# Substitutions in a nanobody against a RelE/ParE family toxin

The target is a RelE/ParE family toxin from a type II toxin-antitoxin system of Lacticaseibacillus. The site spans its N-terminal strand and nearby helices. The binder is a 123-residue nanobody, numbered sequentially along the chain rather than by an antibody scheme. All structures and binding changes are computed, not measured in the laboratory.

Target sequence: MEIRFSSRKLARQLLDQSMRVRAFGWVRARRLAMRLDELTAAETLHEISRYPPVRLHILIGDRAGLCAVDVTANWRLVFAGANDYGVRTTDDAVTTKVLLIAVEDYH

Starting binder: QVKLEESGGGSVQAGGSLRLSCAASGHDIVGLYMGWFRQVPGKEREGVARIGGLTGRTWYADSVRDRFTISQDNAKNTVYLQMNSLKLEDTAIYYCTLKYVYLNDNPPSPLVWGQGTQVTVSS

At the start, the binder's CDR2 loop lies against the target helix bearing Ala33 to Ala41, CDR1 touches target Thr40, and CDR3 reaches target Met1, Phe5, Arg8, Leu15 and Thr40. Each trial alters the parent, the best design so far, and is compared with it. Substitutions are always in the binder.

## Trial 1: proline 108 to valine

Pro108, in CDR3, only grazes target Arg4. Following its replacement by valine, the binder is predicted to bind more strongly, and this design becomes the parent.

Val108 packs against target Ile3 and hydrogen bonds with it backbone to backbone, while binder Lys99 gains a bond to the backbone of target Thr40. Valine has the amide hydrogen that proline lacks and favors an extended chain, which probably suits pairing with the target's strand.

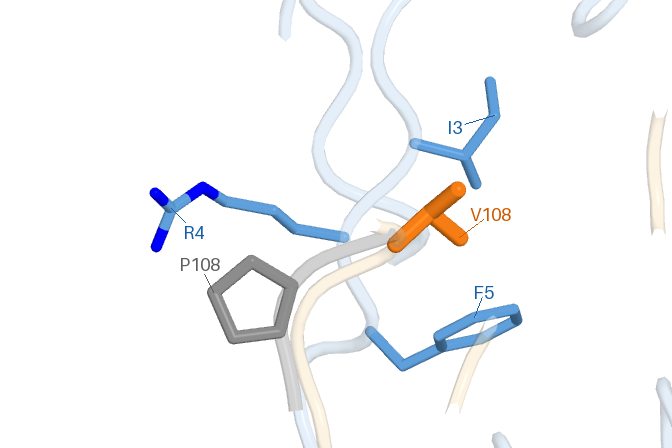
Proline 108 to valine beside target Ile3, Arg4 and Phe5, with the old side chain gray, the new one orange and target residues blue. Each close-up shows one of several predicted models, with close polar atoms joined by dashes; the text goes by what most predictions agree on, which may be fewer bonds.

## Trial 2: glycine 53 to threonine

Gly53, in CDR2, hydrogen bonds through its backbone to target Asp37. Threonine is evaluated here, and the prediction is strongly unfavorable. The parent stays.

The variant has no reliable modelled position on the target. A branched side chain may crowd the loop or prevent a backbone shape that glycine allows.

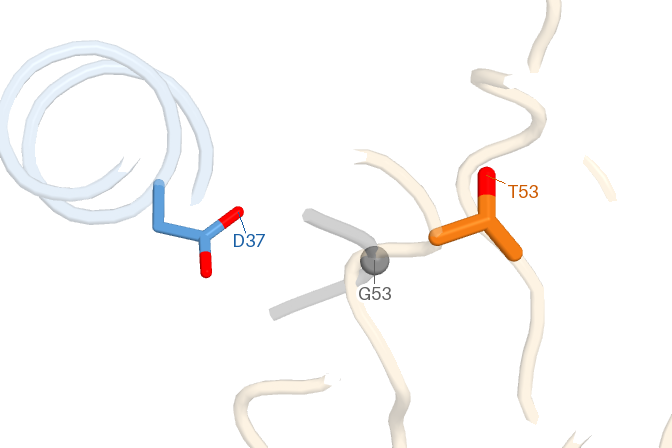
Glycine 53 to threonine, with target Asp37.

## Trial 3: leucine 54 to valine

Leu54, in CDR2, packs against target Ala33, Leu36 and Asp37, and its backbone bonds to Asp37. The predicted effect of valine is a large reduction in binding, so it is not kept.

No dependable complex emerges. Valine is also hydrophobic, but it is shorter and branches nearer the backbone, so it may fit this helix surface less well.

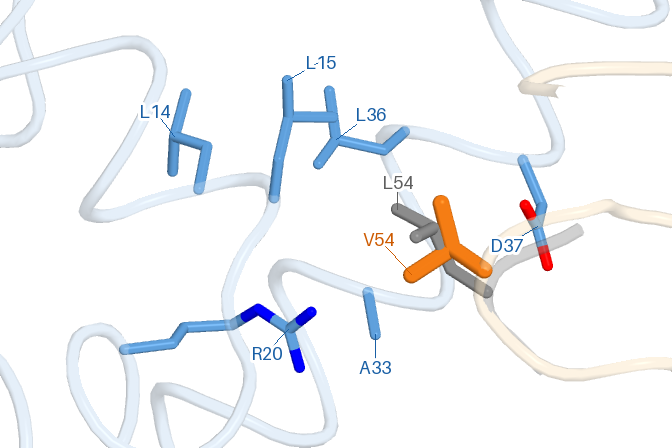
Leucine 54 to valine among target Leu15, Ala33, Leu36 and Asp37.

## Trial 4: arginine 50 to tryptophan and asparagine 106 to phenylalanine

Arg50, in CDR2, rests on target Ala41 and bonds to its backbone; Asn106, in CDR3, brushes target Phe5, Ser7 and Arg8. Once both aromatics are in place, the binder is expected to bind far more loosely, and the parent is retained.

The binder's placement is uncertain. Either bulky ring could disturb a polar contact region, and their effects cannot be separated.

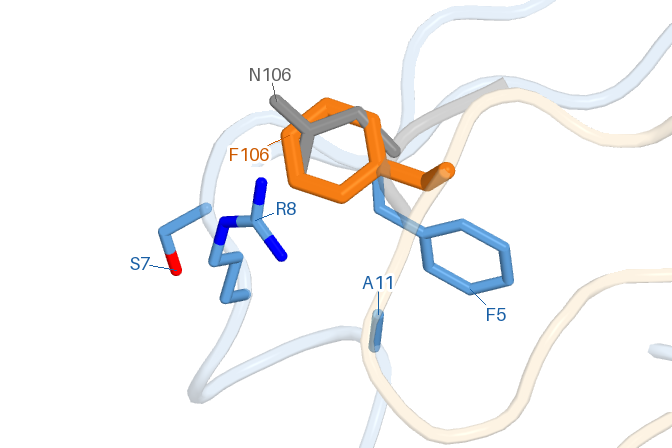
Asparagine 106 to phenylalanine near target Phe5, Ser7, Arg8 and Ala11.

## Trial 5: aspartate 28 to glycine

Asp28, in CDR1, makes no consistent target contact. Following the change to glycine, predicted binding is stronger, and the substitution is carried forward.

Gly28 makes no consistent contact either. Binder Arg50 and Trp59 lose their hydrogen bond and packing, respectively, with target Ala41, and binder Gly53 loses its bond to target Asp37. The contacts do not explain the gain.

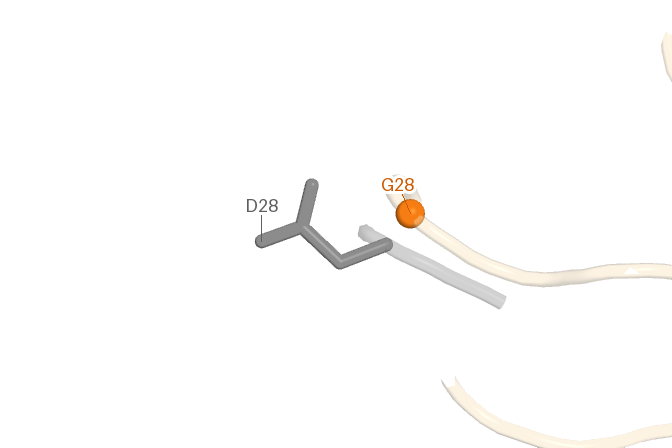
Aspartate 28 to glycine, with no target residue close enough to draw.

## Trial 6: proline 107 to glycine

Pro107, in CDR3, packs against target Arg4. On evaluation, glycine is predicted to be unfavorable, and the parent stands.

Gly107 only skims target Ile3 and Arg4, although binder Arg50 regains its bond to target Ala41. Removing the ring probably costs packing and loosens the loop.

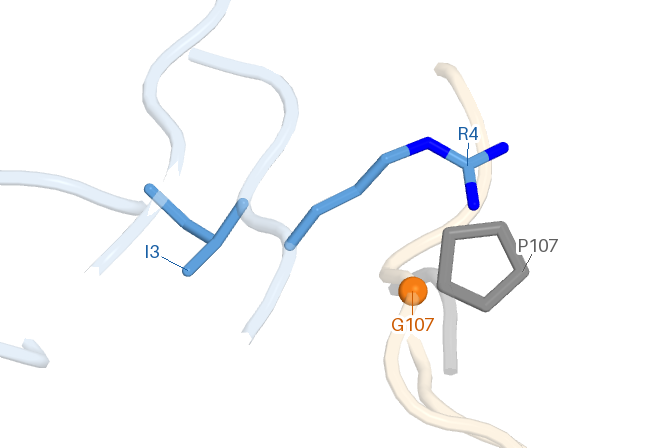
Proline 107 to glycine beside target Ile3 and Arg4.

## Trial 7: leucine 54 to alanine

Leu54 still lies on target Ala33, Leu36 and Asp37. The prediction for alanine is sharply reduced binding, so leucine stays.

The complex cannot be modelled with confidence. As with valine, a smaller side chain probably leaves the hydrophobic patch poorly filled.

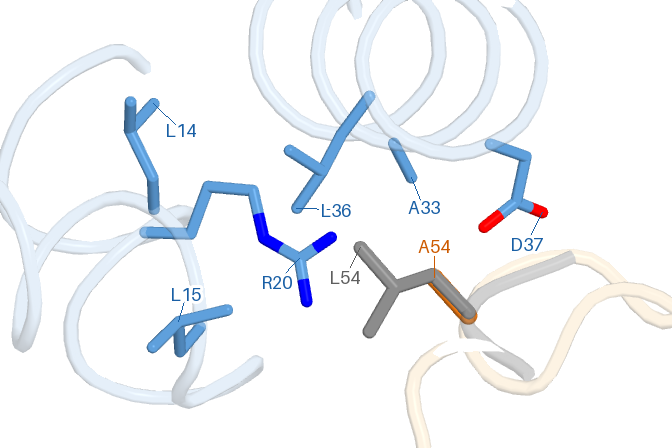
Leucine 54 to alanine among target Leu15, Ala33, Leu36 and Asp37.

## Trial 8: asparagine 104 to alanine

Asn104, in CDR3, packs against target Arg12 and hydrogen bonds to it. With alanine in place, the binder is expected to bind more loosely, and the change is dropped.

Ala104 makes only marginal contact with target Arg8. Binder Arg50 and Gly53 recover their contacts with target Ala41 and Asp37, but this does not compensate. Losing a polar side chain near the target's arginines is a plausible cause.

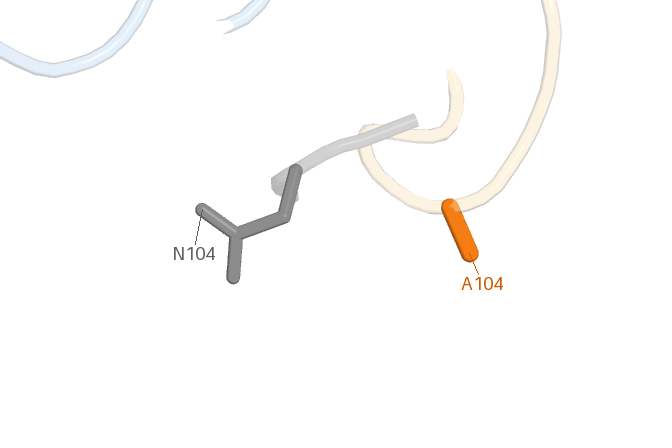
Asparagine 104 to alanine, with the old binder laid onto the new pose and no target residue close enough to draw.

## Trial 9: leucine 54 to valine and leucine 103 to arginine

Leu54 sits on the target helix around Leu36, and Leu103, in CDR3, packs against target Leu15. Following both substitutions, predicted binding is much weaker, and neither is kept.

No credible binding position results. Arginine brings charge to a hydrophobic contact, but Val54 alone fared similarly, so any added cost is unknown.

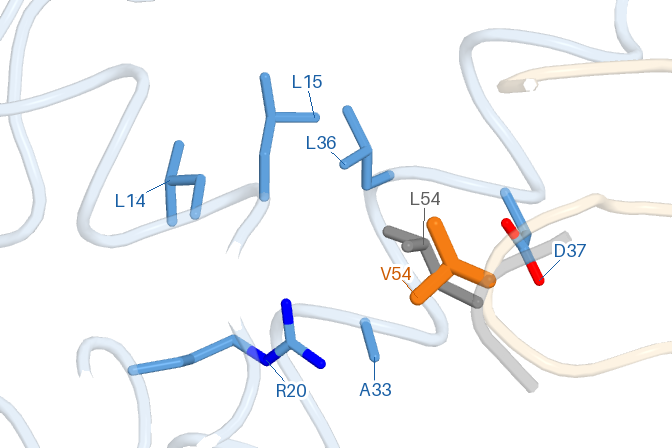
Leucine 54 to valine, with target Leu15, Ala33, Leu36 and Asp37.

## Trial 10: leucine 54 to alanine and asparagine 106 to arginine

Leu54 has the same helix contacts, while Asn106 now packs against target Phe5 and bonds to its backbone. The pair is evaluated together, and the computed result is strongly unfavorable. The parent is unchanged.

The arrangement of the complex is again unresolved. Ala54 is enough to account for this, so little is learned about Arg106.

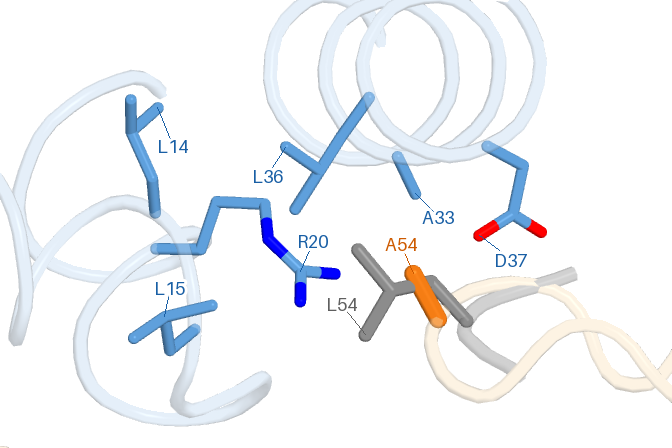
Leucine 54 to alanine, with target Leu15, Ala33, Leu36 and Asp37.

## Trial 11: tyrosine 33 to glutamine and proline 107 to leucine

Tyr33, in CDR1, packs against target Ala41, and Pro107 against target Arg4. The predicted effect of the pair is enhanced binding, and both enter the parent.

Gln33 rests on target Thr40. Leu107 forms a backbone-to-backbone hydrogen bond with target Phe5 and packs against Phe5, Ser7 and Arg8. Binder Arg50 regains its bond to target Ala41, and binder Trp59 gains packing on target Asp37 and Ala41.

Leucine, unlike glycine, may offer useful bulk along with a free backbone amide, while glutamine may leave more room at the helix. Neither can be credited alone.

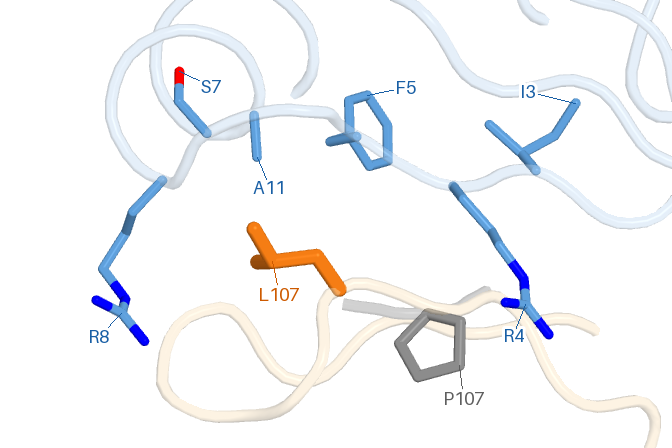
Proline 107 to leucine beside target Arg4, Phe5, Ser7 and Arg8.

## Trial 12: glutamine 33 to glutamate

Gln33 packs against target Thr40. Once it becomes glutamate, the binder is predicted to bind far more loosely, so glutamine is retained.

Glu33 has only glancing contact with target Thr40 and Ala41. The two side chains are nearly the same size, which points to charge: a carboxylate is probably ill suited to a helix that carries target Asp37 and Glu38.

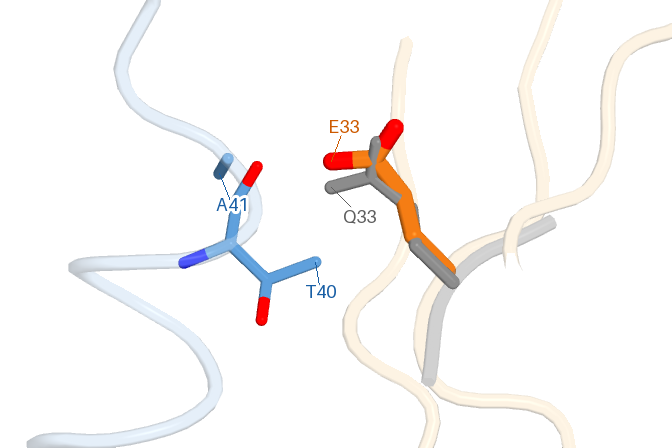
Glutamine 33 to glutamate beside target Thr40 and Ala41.

## Trial 13: asparagine 104 to serine, aspartate 105 to glycine and proline 110 to tyrosine

In CDR3, Asn104 hydrogen bonds to target Arg12, Asp105 grazes target Arg8, and Pro110 has no consistent target contact. Following all three substitutions, predicted binding is stronger, and this design becomes the parent.

Gly105 bonds through its backbone to target Arg8, which Ser104 only brushes. Tyr110 makes no lasting contact, and binder Leu32 leaves target Leu15. Glycine may let the loop turn toward Arg8, but no substitution is isolated. The bond to Arg12 is evidently dispensable in this combination.

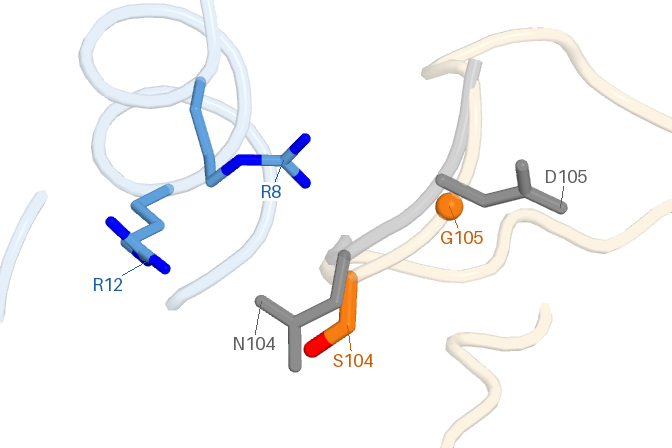
Asparagine 104 to serine and aspartate 105 to glycine near target Arg8 and Arg12.

## Trial 14: glycine 56 to threonine and serine 104 to glutamate

Gly56, in CDR2, lightly touches target Asp37, and Ser104 lightly touches target Arg8. Evaluated together, the substitutions are predicted to be strongly unfavorable and are discarded.

The binder has no well-defined position. Threonine may distort the CDR2 turn, but a contribution from glutamate cannot be excluded.

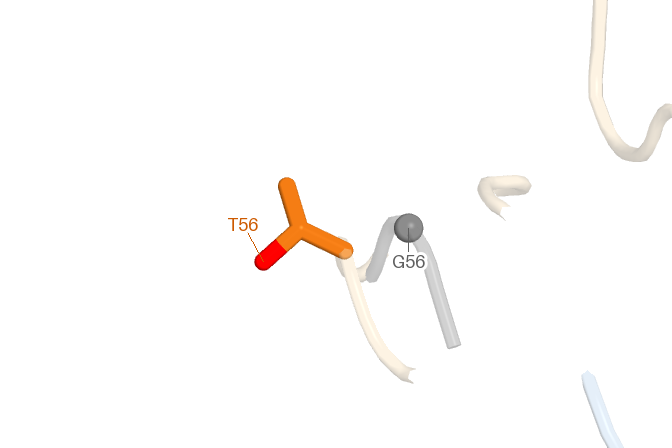
Glycine 56 to threonine, with no target residue close enough to draw.

## Trial 15: leucine 32 to isoleucine and leucine 54 to valine

Leu32, in CDR1, packs against target Ile3, and Leu54 against target Ala33, Leu36 and Asp37. The prediction for the pair is reduced binding, and the parent stays.

Ile32 touches target Ile3 and Thr40, while binder Lys99 loses its packing on Thr40. This time Val54 keeps the same partners as leucine, including the backbone bond. Valine can therefore occupy the site in this background, perhaps less snugly, though Ile32 may share in the loss.

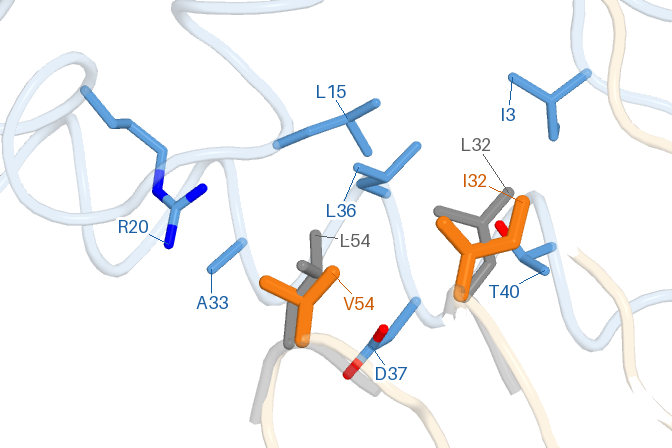
Leucine 32 to isoleucine and leucine 54 to valine, with target Ile3, Ala33, Leu36, Asp37 and Thr40.

## Trial 16: valine 30 to phenylalanine

Val30, in CDR1, packs against target Leu15. With phenylalanine in place, the binder is expected to bind about as before, and the parent keeps valine.

Phe30 also lies on target Leu15, but binder Val101 loses its contact there. The larger ring appears to trade one hydrophobic contact for another.

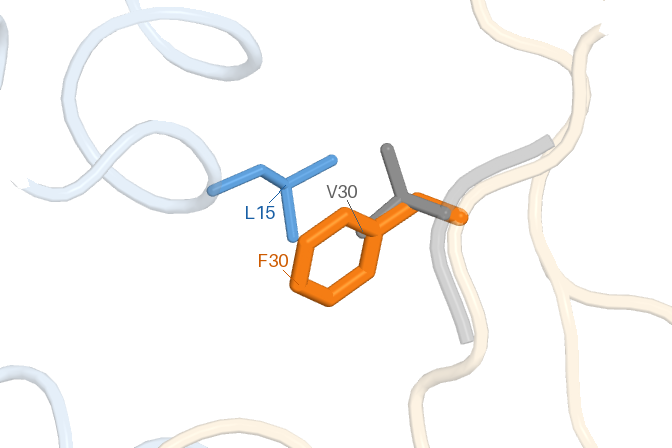
Valine 30 to phenylalanine beside target Leu15.

## Trial 17: leucine 103 to asparagine and leucine 107 to serine

Leu103 packs against target Ala11 and bonds through its backbone to target Arg8. Leu107 pairs with the backbone of target Phe5 and packs against Ser7 and Arg8. Following both substitutions, predicted binding is much weaker, and neither is kept.

Asn103 has no stable contact, and Ser107 only skims target Ile3 and Arg4. Binder Val30, Leu32 and Arg50 also lose contacts, while binder Gln33 and Lys99 gain them at target Asp37 and Ala41. The binder seems to shift, perhaps because the leucines' hydrophobic bulk helps hold CDR3 in place.

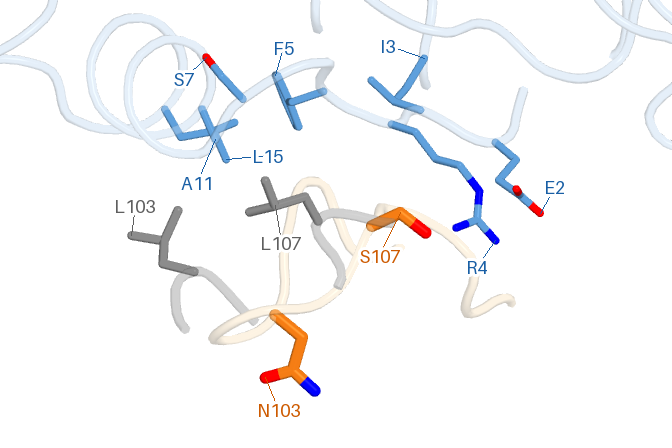
Leucine 103 to asparagine and leucine 107 to serine, with target Ile3, Arg4, Phe5, Ser7 and Ala11.

## Trial 18: leucine 32 to serine, leucine 54 to phenylalanine and leucine 107 to glutamine

Leu32 contacts target Ile3, Leu54 the target helix around Leu36, and Leu107 target Phe5, Ser7 and Arg8. The three substitutions are evaluated together, and the prediction is strongly unfavorable. The parent is retained.

Phe54 keeps leucine's contacts and also reaches target Leu15 and Arg20. However, Ser32 disengages, Gln107 loses the backbone pairing, and binder Leu103 and Gly105 lose their bonds to target Arg8. The two polar replacements may be responsible, but phenylalanine's own effect is unknown.

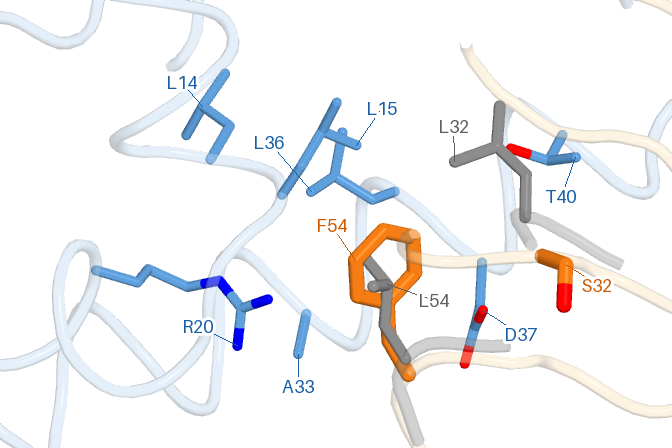
Leucine 32 to serine and leucine 54 to phenylalanine, with target Leu15, Arg20, Ala33, Leu36, Asp37 and Thr40.

## Trial 19: arginine 50 to glycine

Arg50 hydrogen bonds to the backbone of target Ala41. The predicted effect of glycine is reduced binding, so arginine stays.

Gly50 makes no consistent contact, binder Trp59 leaves target Glu38, and binder Val101 leaves target Leu15. Because the Ala41 bond comes and goes in earlier trials without tracking the outcome, arginine may also matter by supporting its neighbors.

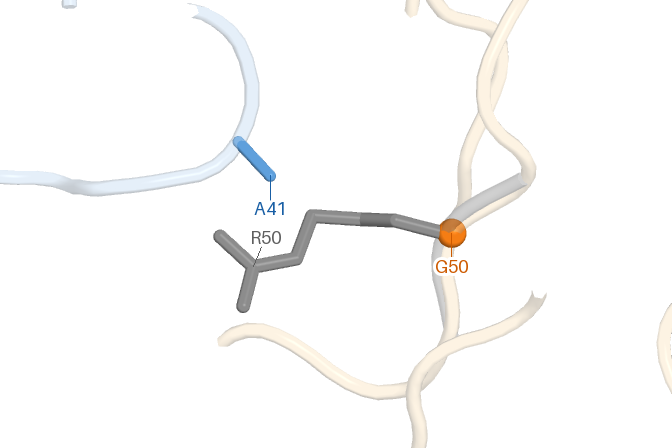
Arginine 50 to glycine, with target Ala41.

## The final design

The best design comes from trial 13. It differs from the start at Gly28, Gln33, Ser104, Gly105, Leu107, Val108 and Tyr110. Its predicted binding is far stronger than the starting design's, and its interface is modelled with confidence.

Final binder: QVKLEESGGGSVQAGGSLRLSCAASGHGIVGLQMGWFRQVPGKEREGVARIGGLTGRTWYADSVRDRFTISQDNAKNTVYLQMNSLKLEDTAIYYCTLKYVYLSGNLVSYLVWGQGTQVTVSS

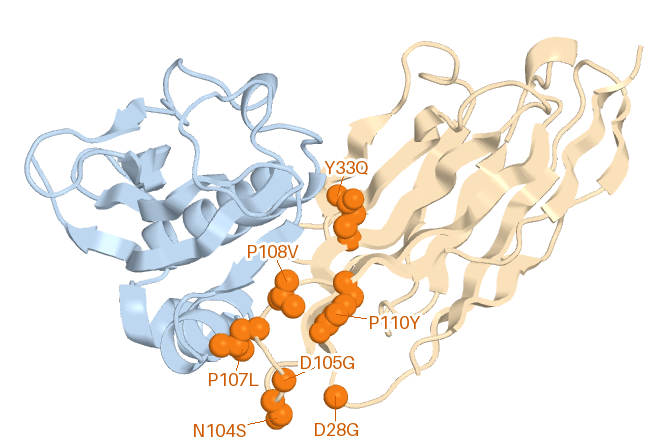
The whole final complex, with the target pale blue, the binder pale orange and side chains that differ from the start as orange spheres.

## What the target wants from a binder

At the target's acidic helix, the predictions favor leucine at binder position 54, against target Ala33 and Leu36, with glycine at 53 and perhaps 56. Binder Thr55 hydrogen bonds to target Asp37, Arg57 forms a salt bridge with target Glu38, and Trp59 packs on the helix, although these positions were not varied. Arginine at binder position 50 and an uncharged residue at 33 are favored near target Thr40 and Ala41.

At the target's N-terminal strand, the predictions favor a CDR3 free to pair backbone to backbone. In the final design, binder Leu107 pairs with target Phe5 and Ser109 with target Ile3, while Val108 now packs against target Glu2 and Arg4. The backbones of binder Leu103 and Gly105 engage target Arg8. Hydrophobic side chains complete the interface: binder Leu32 on target Ile3, Leu103 on target Ala11, and Val30 and Val101 on target Leu15.

The predictions disfavor a smaller residue at binder position 54, threonine at 53, negative charge at 33, and glycine at 50 or 107. Polar replacements for Leu32, Leu103 and Leu107 also appear unfavorable, though they were tested only in combination.